Fitting a minibinder to a MOSC domain

A protein surface that mixes oily and charged groups poses a chemical problem: a binder has to cover the nonpolar parts without stripping water from polar atoms and leaving them unpartnered. This site, on a MOSC domain-containing protein from Gammaproteobacteria, spreads such a mixture across helix, strand and loop. All structures here are computed, as are the effects on binding, and none has been checked by experiment.

The target sequence: MQLLDIAFRPKSRAAMQNKVDTMVSKVAGVDGDFRGKPGKRQVTVMSIEQWQLACDELGTILPWTIRRANLLVDGVSFDATMIGQQIKIGQCILYITGETDPCPKMDAQHQGLTHALTPDWRGGVCCRVISDGRIKVGDNVVII

The starting design, a helical minibinder of 84 residues: SEAQRLTRQIESDIREQRRYLAQLEATTDPAEKQRLLREVEKHYNSARRANMRIARNHPHLKKSAAKLFRQAQRLVWAAMAAAQ

Predicted structure:
Amino acid sequence: MQLLDIAFRPKSRAAMQNKVDTMVSKVAGVDGDFRGKPGKRQVTVMSIEQWQLACDELGTILPWTIRRANLLVDGVSFDATMIGQQIKIGQCILYITGETDPCPKMDAQHQGLTHALTPDWRGGVCCRVISDGRIKVGDNVVII
Amino acid sequence: SEAQRLTRQIESDIREQRRYLAQLEATTDPAEKQRLLREVEKHYNSARRANMRIARNHPHLKKSAAKLFRQAQRLVWAAMAAAQ
């Protein structure tokens, strides 16, 4: 598994911004992220394979940042059995707390997007940071 | 073989996407930007269909084809951003 992209937004209603590298911390999540406060939804992670399945069903091309998630990874299909498992990226450890439920606001971005993200946890997973670390695009990602 | 042909198709699509993206980044004409974006999208869709066929018909190559196809995904996202 590999870290493919990192995104954040500095304020409510701000556009998502990409990063090549970032600090990820228990106190702030992805550095600079508006929603990085401690909690169940501190860092959100999406599978490129599951994003592609949703876009294929819609017959459209959408950048993954429309989902407003923080991390994009490959080589995984998230599901409910992964609650309580950990995503390790170098020294950064993320504890999977649950599904990132598709928000009806996704239909404002593209008609049908909420429905296309609903099956099989395609909307990604919510995580809590349990170990601080700096991460960069291209880093190896392991689920433990 | 079909697998080799489809892999070469994805590689060709990526080369065409890079060529159109370079032109898209160089122009200030909004109509030309949209035309060039549509060309990048056409090659994305061609690469996507080839990748899906490799995954279905040649599963031993699924991972390597997906790795190539990620380049086409990144290029179409870059083109969408540049066309704004």

The binder meets the target with its second and third helices. Each mutant is compared with the working design, the best one so far.

Q: What does Trp77Val do in the binder's third helix?

A: It is predicted to weaken binding sharply. The tryptophan lies against target Pro63, Trp64 and Leu72 and hydrogen-bonds to the backbone of Leu62. Valine has neither the broad ring nor its NH group, which may be why the mutant finds no reliable placement.

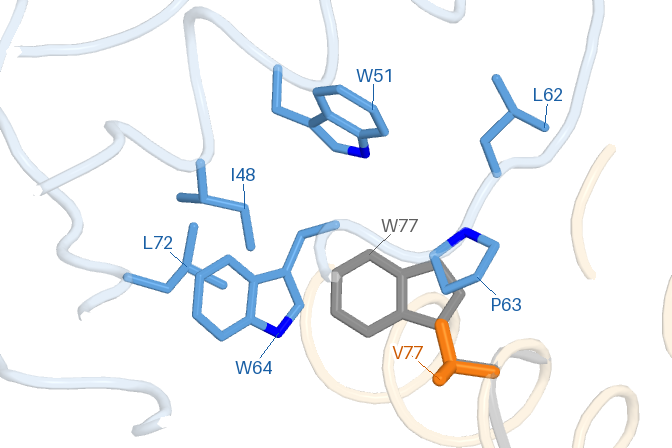
Trp77Val overlaid on the earlier pose near target Leu62, Pro63 and Trp64, with the old side chain gray, the new one orange and target residues blue. In every panel, a dashed line is a polar contact in that particular model; the text goes by what most predictions agree on, which may be fewer bonds.

Q: How does Arg70Lys, on the same helix, fare?

A: It comes out far behind in the prediction. Arginine touches target Leu4 and Ile48 and forms a salt bridge with Asp74. Lysine keeps the charge, yet its docking is uncertain, suggesting that charge alone is insufficient in this setting.

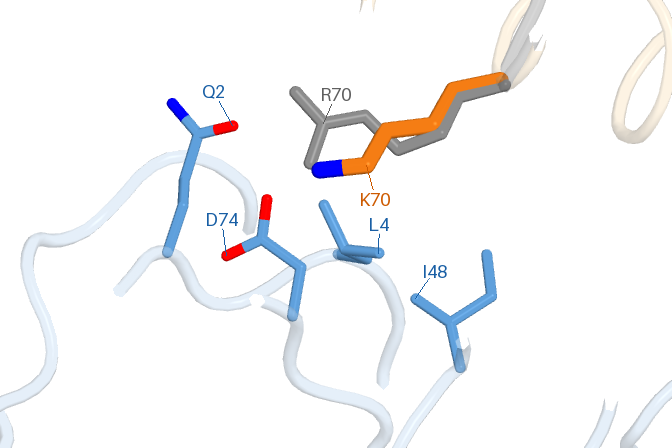
Arg70Lys overlaid on the earlier pose, near target Leu4, Ile48 and Asp74.

Q: What about Arg74Asn, one turn along?

A: This is expected to hurt badly, and no convincing complex emerges. The arginine only grazes target Leu4, so contacts do not explain the loss. Asparagine's poor fit in helices is one possibility.

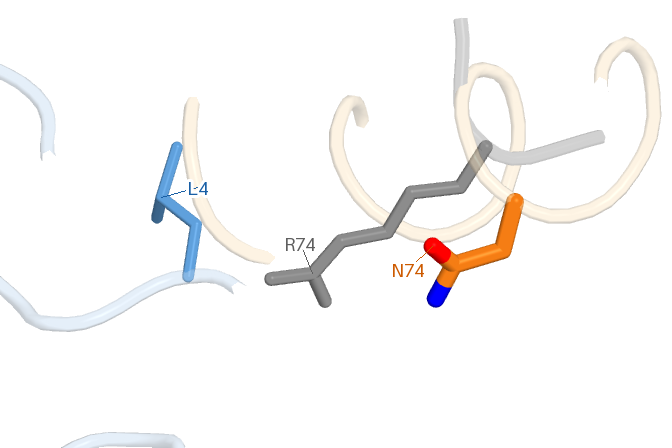
Arg74Asn beside target Leu4.

Q: What happens with Gln73Ile in the third helix?

A: It is predicted to strengthen binding and joins the working design. Glutamine touches target Ile48 and hydrogen-bonds to Gln52; isoleucine gives up that bond and rests against both, so nonpolar contact seems to suit this stretch of target helix. Binder Trp77 also gains contact with target Ile48 and Trp51, while binder Arg70 leaves target Leu4 and adds a salt bridge to Glu49.

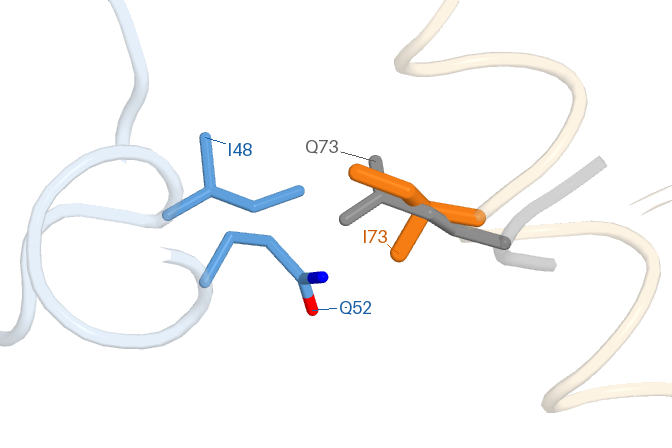
Gln73Ile with target Ile48 and Gln52.

Q: How does Met80Tyr do, near the end of that helix?

A: The prediction puts it far behind, with no dependable pose. Flexible methionine lies against the target's loop residues Ile61 and Pro63, where a rigid ring may be hard to accommodate.

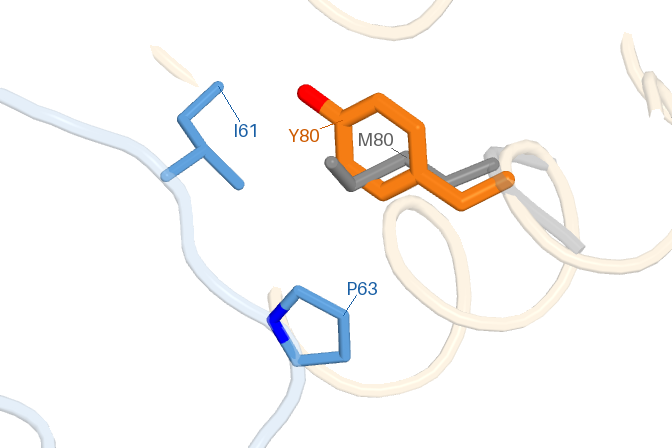
Met80Tyr overlaid on the earlier pose, near target Ile61 and Pro63.

Q: And a smaller residue there, Met80Ala?

A: Predicted binding is much weaker, and the placement is again uncertain. Alanine is probably too short to cover target Ile61 and Pro63 as methionine does.

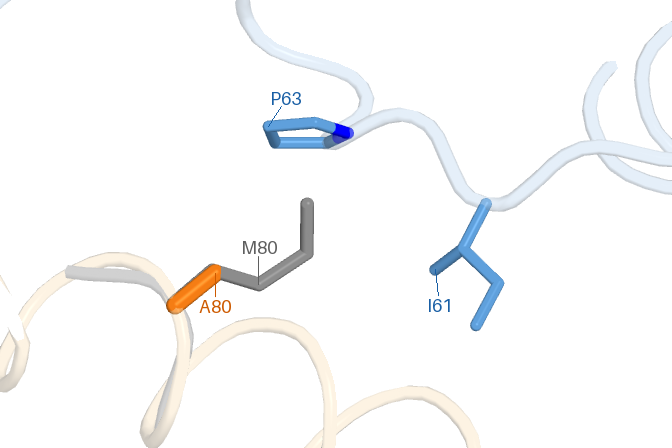
Met80Ala in the earlier pose, beside target Ile61 and Pro63.

Q: What does reversing a charge in the first helix, Glu11Arg, do?

A: Predicted binding is essentially unchanged, and the working design keeps glutamate. Neither side chain makes lasting contact with the target, which probably explains the indifference.

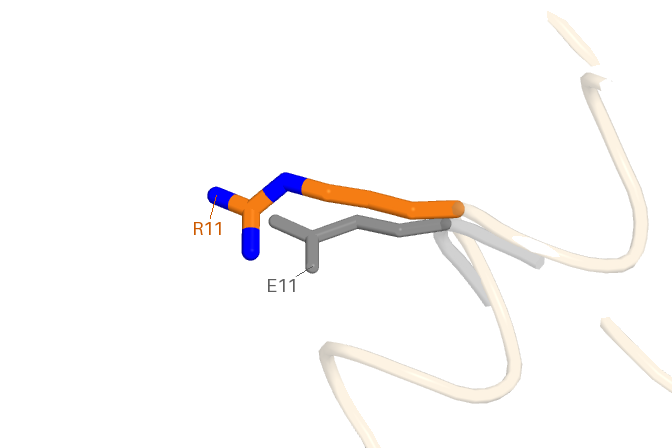
Glu11Arg, with no target residue near enough to draw.

Q: What if Arg70Lys is paired with Met80Ser?

A: The pair is expected to hurt greatly and yields no trustworthy pose. It replaces both the arginine that bridges to target Glu49 and Asp74 and the methionine covering Ile61 and Pro63. Small, polar serine seems a poor cover, but either change could be responsible.

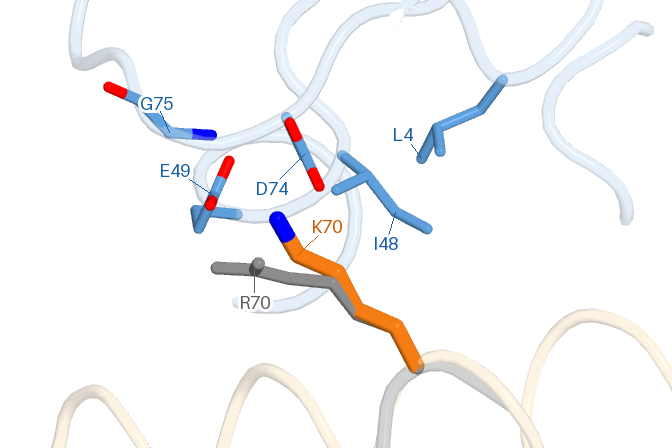
Arg70Lys overlaid on the earlier pose, near target Ile48, Glu49 and Asp74.

Q: How does Ile73Ser compare?

A: It falls far behind in the prediction, without a settled placement. Serine offers little of the nonpolar surface that isoleucine lays against target Ile48 and Gln52, and it probably lacks the reach of the original glutamine too.

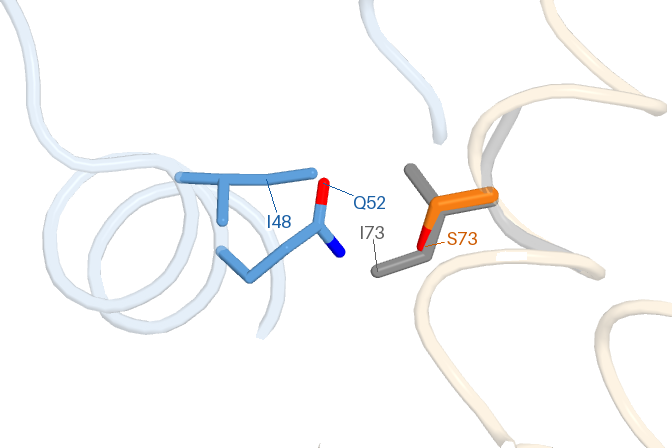
Ile73Ser in the earlier pose, beside target Ile48 and Gln52.

Q: What comes of combining Arg70Lys and Trp77Val?

A: Binding is predicted to weaken severely, and the docking is unresolved. Each change was costly alone in the starting design. Here the tryptophan being removed also reaches target Ile48 and Trp51, and lysine evidently cannot make up for it.

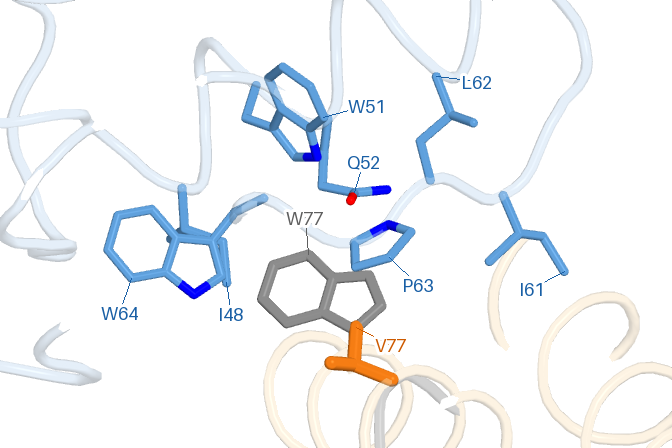
Trp77Val from the double mutant, overlaid on the earlier pose near target Ile48, Trp51 and Trp64.

Q: What is the effect of Val76Asn in the third helix?

A: It is expected to hurt a great deal, leaving no clear binding pose. Valine meets target Ile61, hydrocarbon against hydrocarbon. An amide there would probably lose water without gaining a hydrogen-bond partner.

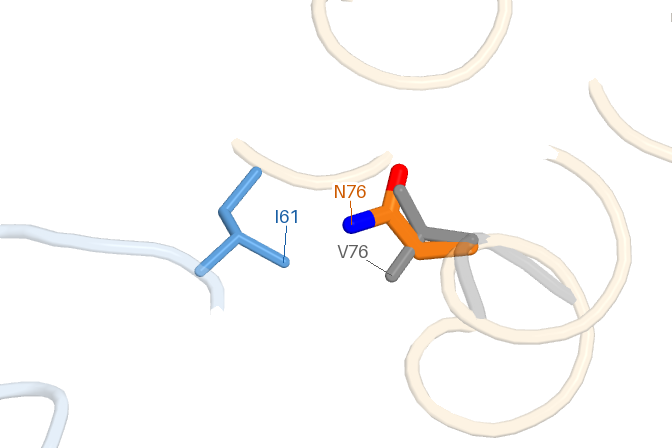
Val76Asn overlaid on the earlier pose, beside target Ile61.

Q: How about Met80Ile?

A: This comes out far behind in the prediction, with the placement in doubt. Isoleucine is nonpolar and close to methionine in size, but it branches next to the backbone. The surface at target Ile61 and Pro63 appears to select for shape as well as oiliness.

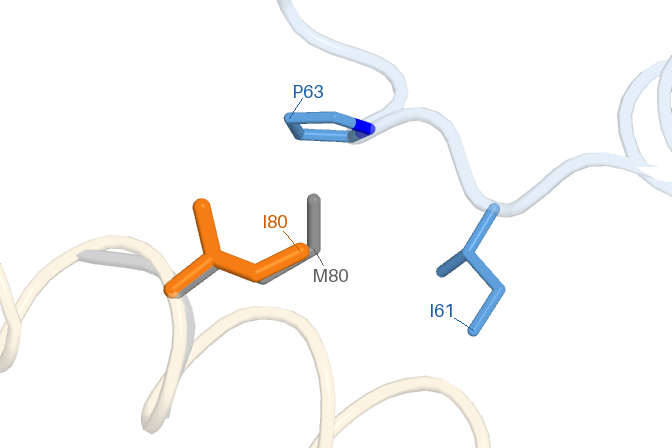
Met80Ile in the earlier pose, near target Ile61 and Pro63.

Q: What do Glu41Phe, in the second helix, and Ile73Leu do together?

A: They are predicted to weaken binding greatly, and no reliable complex results. Binder Glu41 lies against target Ile61, and binder Ile73 against target Ile48 and Gln52. The ring might crowd the loop, or leucine's different branching might fit less well; this mutant cannot separate the two.

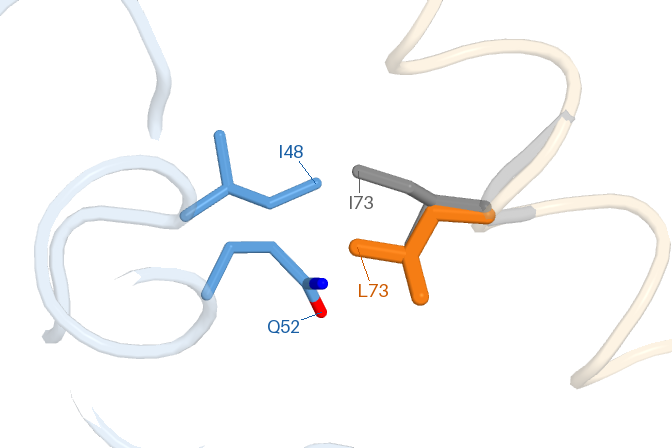
Ile73Leu overlaid on the earlier pose, near target Ile48 and Gln52.

Q: What do Ala66Phe and Arg70Lys, both in the third helix, do together?

A: They come out far ahead in the prediction, and both enter the working design. Alanine has no lasting contact, whereas phenylalanine lies across target Glu49 and Gln52, and binder Phe69 now meets Gln52 too. Lysine keeps the contact with target Ile48 and the bridge to Asp74 but loses the bridge to Glu49. Since earlier mutants carrying Lys70 did poorly, the added ring plausibly drives the gain, though it is never tested alone.

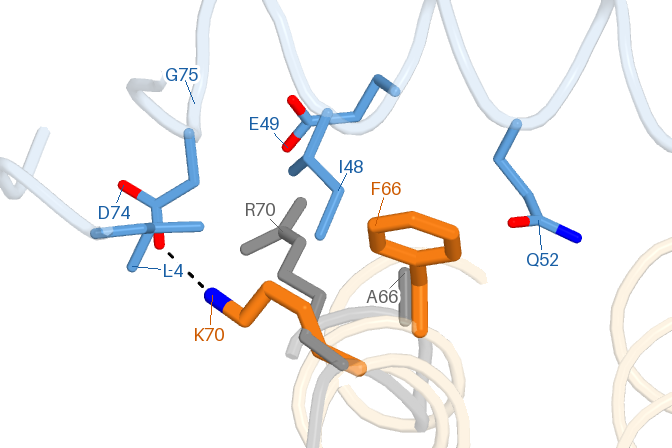
Ala66Phe and Arg70Lys with target Ile48, Glu49, Gln52 and Asp74.

Q: Where does Arg48Tyr, in the second helix, land?

A: Far behind in the prediction, with no firm pose. The arginine only brushes target Gln52 and Asp56, so direct contacts explain little. Losing a positive charge near that aspartate may matter.

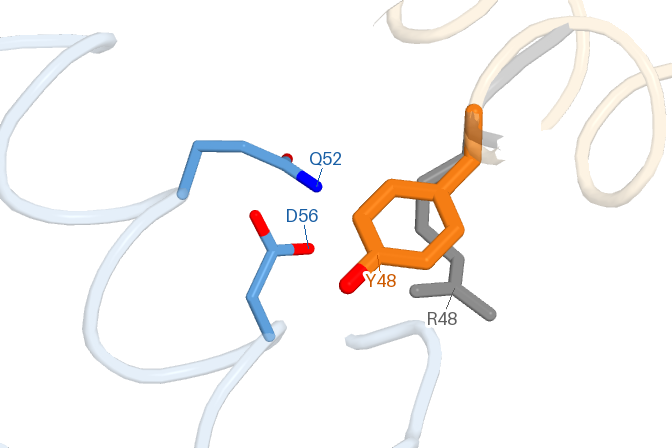
Arg48Tyr overlaid on the earlier pose, near target Gln52 and Asp56.

Q: What about Trp77Tyr with Met80Val?

A: The pair is expected to hurt severely, and its docking is uncertain. Tyrosine is aromatic but may not reproduce tryptophan's wide footprint or its bond to the backbone of target Leu62. Valine shares the early branching of the isoleucine already tried at position 80, so both changes are suspects.

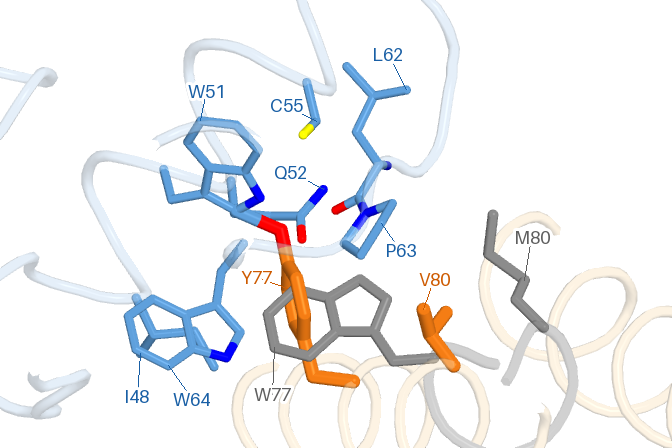
Trp77Tyr and Met80Val with target Trp51, Leu62, Pro63 and Trp64.

Q: How do Arg48Val and Phe66Tyr fare together?

A: Predicted binding drops steeply, with no convincing placement. One change removes the charge near target Asp56, and the other adds a hydroxyl to the ring lying on target Glu49 and Gln52. Their separate costs are unknown.

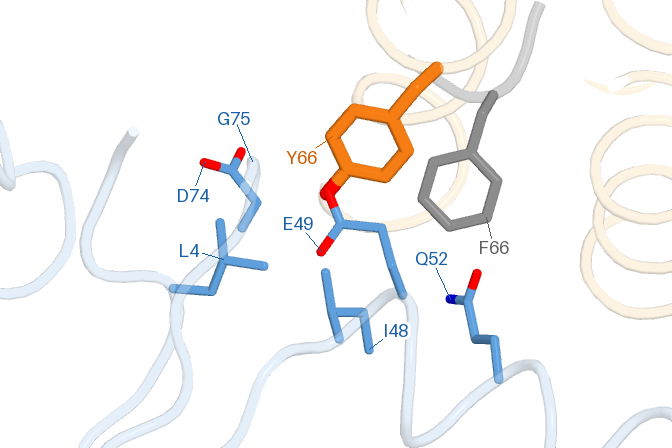
Phe66Tyr with target Ile48, Glu49 and Gln52.

Q: What does Arg74Leu do?

A: It is expected to help and is carried into the working design. By now the arginine touches target Leu4 and hydrogen-bonds to its backbone, while leucine merely skims target Ile48. Elsewhere, however, binder Arg48 gains a salt bridge to target Asp56, and binder Lys70 reaches target Leu4. The benefit may be indirect: leucine, unlike asparagine, favors a helix and could let its neighbors settle better.

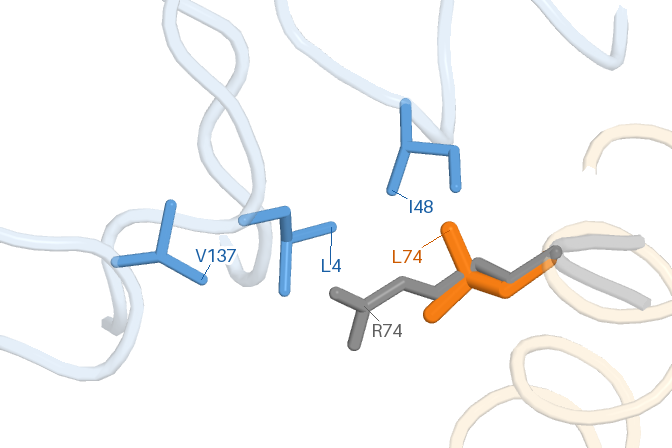
Arg74Leu with target Leu4, Ile48 and Val137.

Q: What happens with Phe69Ser in the third helix?

A: It is predicted to weaken binding, so phenylalanine stays. Serine loses the ring's contact with target Gln52, and binder Phe66 loses its own contact with that residue, suggesting that the two rings support each other.

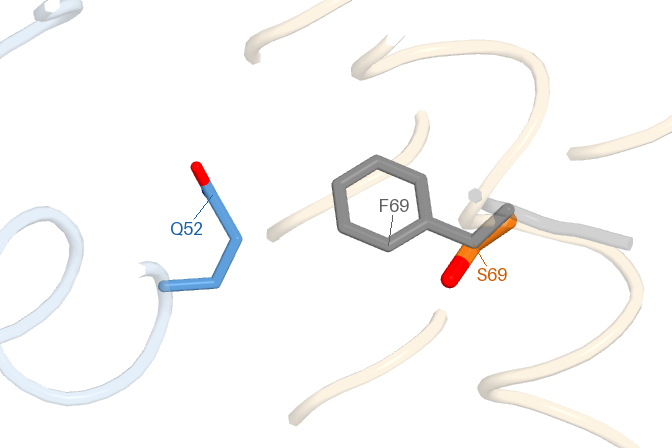
Phe69Ser beside target Gln52.

The best design overall carries Ala66Phe, Arg70Lys, Gln73Ile and Arg74Leu. It comes out far ahead of the start in the prediction, with a confidently modeled interface.

Its sequence: SEAQRLTRQIESDIREQRRYLAQLEATTDPAEKQRLLREVEKHYNSARRANMRIARNHPHLKKSAFKLFKQAILLVWAAMAAAQ

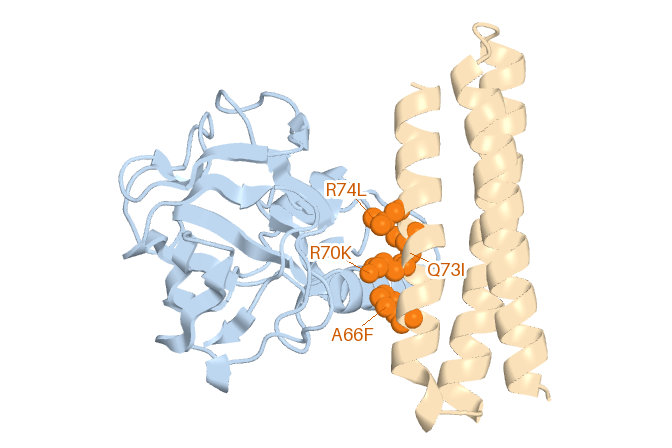
The final complex, with the target pale blue, the binder pale orange and side chains that differ from the start as orange spheres.

What does this target want from a binder? The predictions favor a largely nonpolar face on the third helix, with closely specified shapes. Binder Trp77 supplies a broad ring and a hydrogen bond to the backbone of target Leu62. Beside it, nonpolar Val76 meets target Ile61, and flexible, unbranched Met80 meets target Pro63. Binder Ile73, Phe66 and Phe69 cover the target helix around Ile48, Glu49 and Gln52, where even polar side chains offer surface for packing.

Around that face, the predictions favor matched polar partners: binder Lys70 with target Asp74, and binder Arg48 with target Asp56. Lysine comes out ahead only alongside Phe66, so the two are best kept together, with a helix-friendly leucine at binder position 74. Binder Glu41 and Tyr44 also rest on target Ile61, and the tyrosine hydrogen-bonds to target Gln52, though neither is varied alone.

The predictions argue against shrinking binder Trp77, replacing Met80 with a tiny, branched or aromatic residue, giving up Arg48, or putting small polar side chains at binder positions 69, 73, 74 and 76.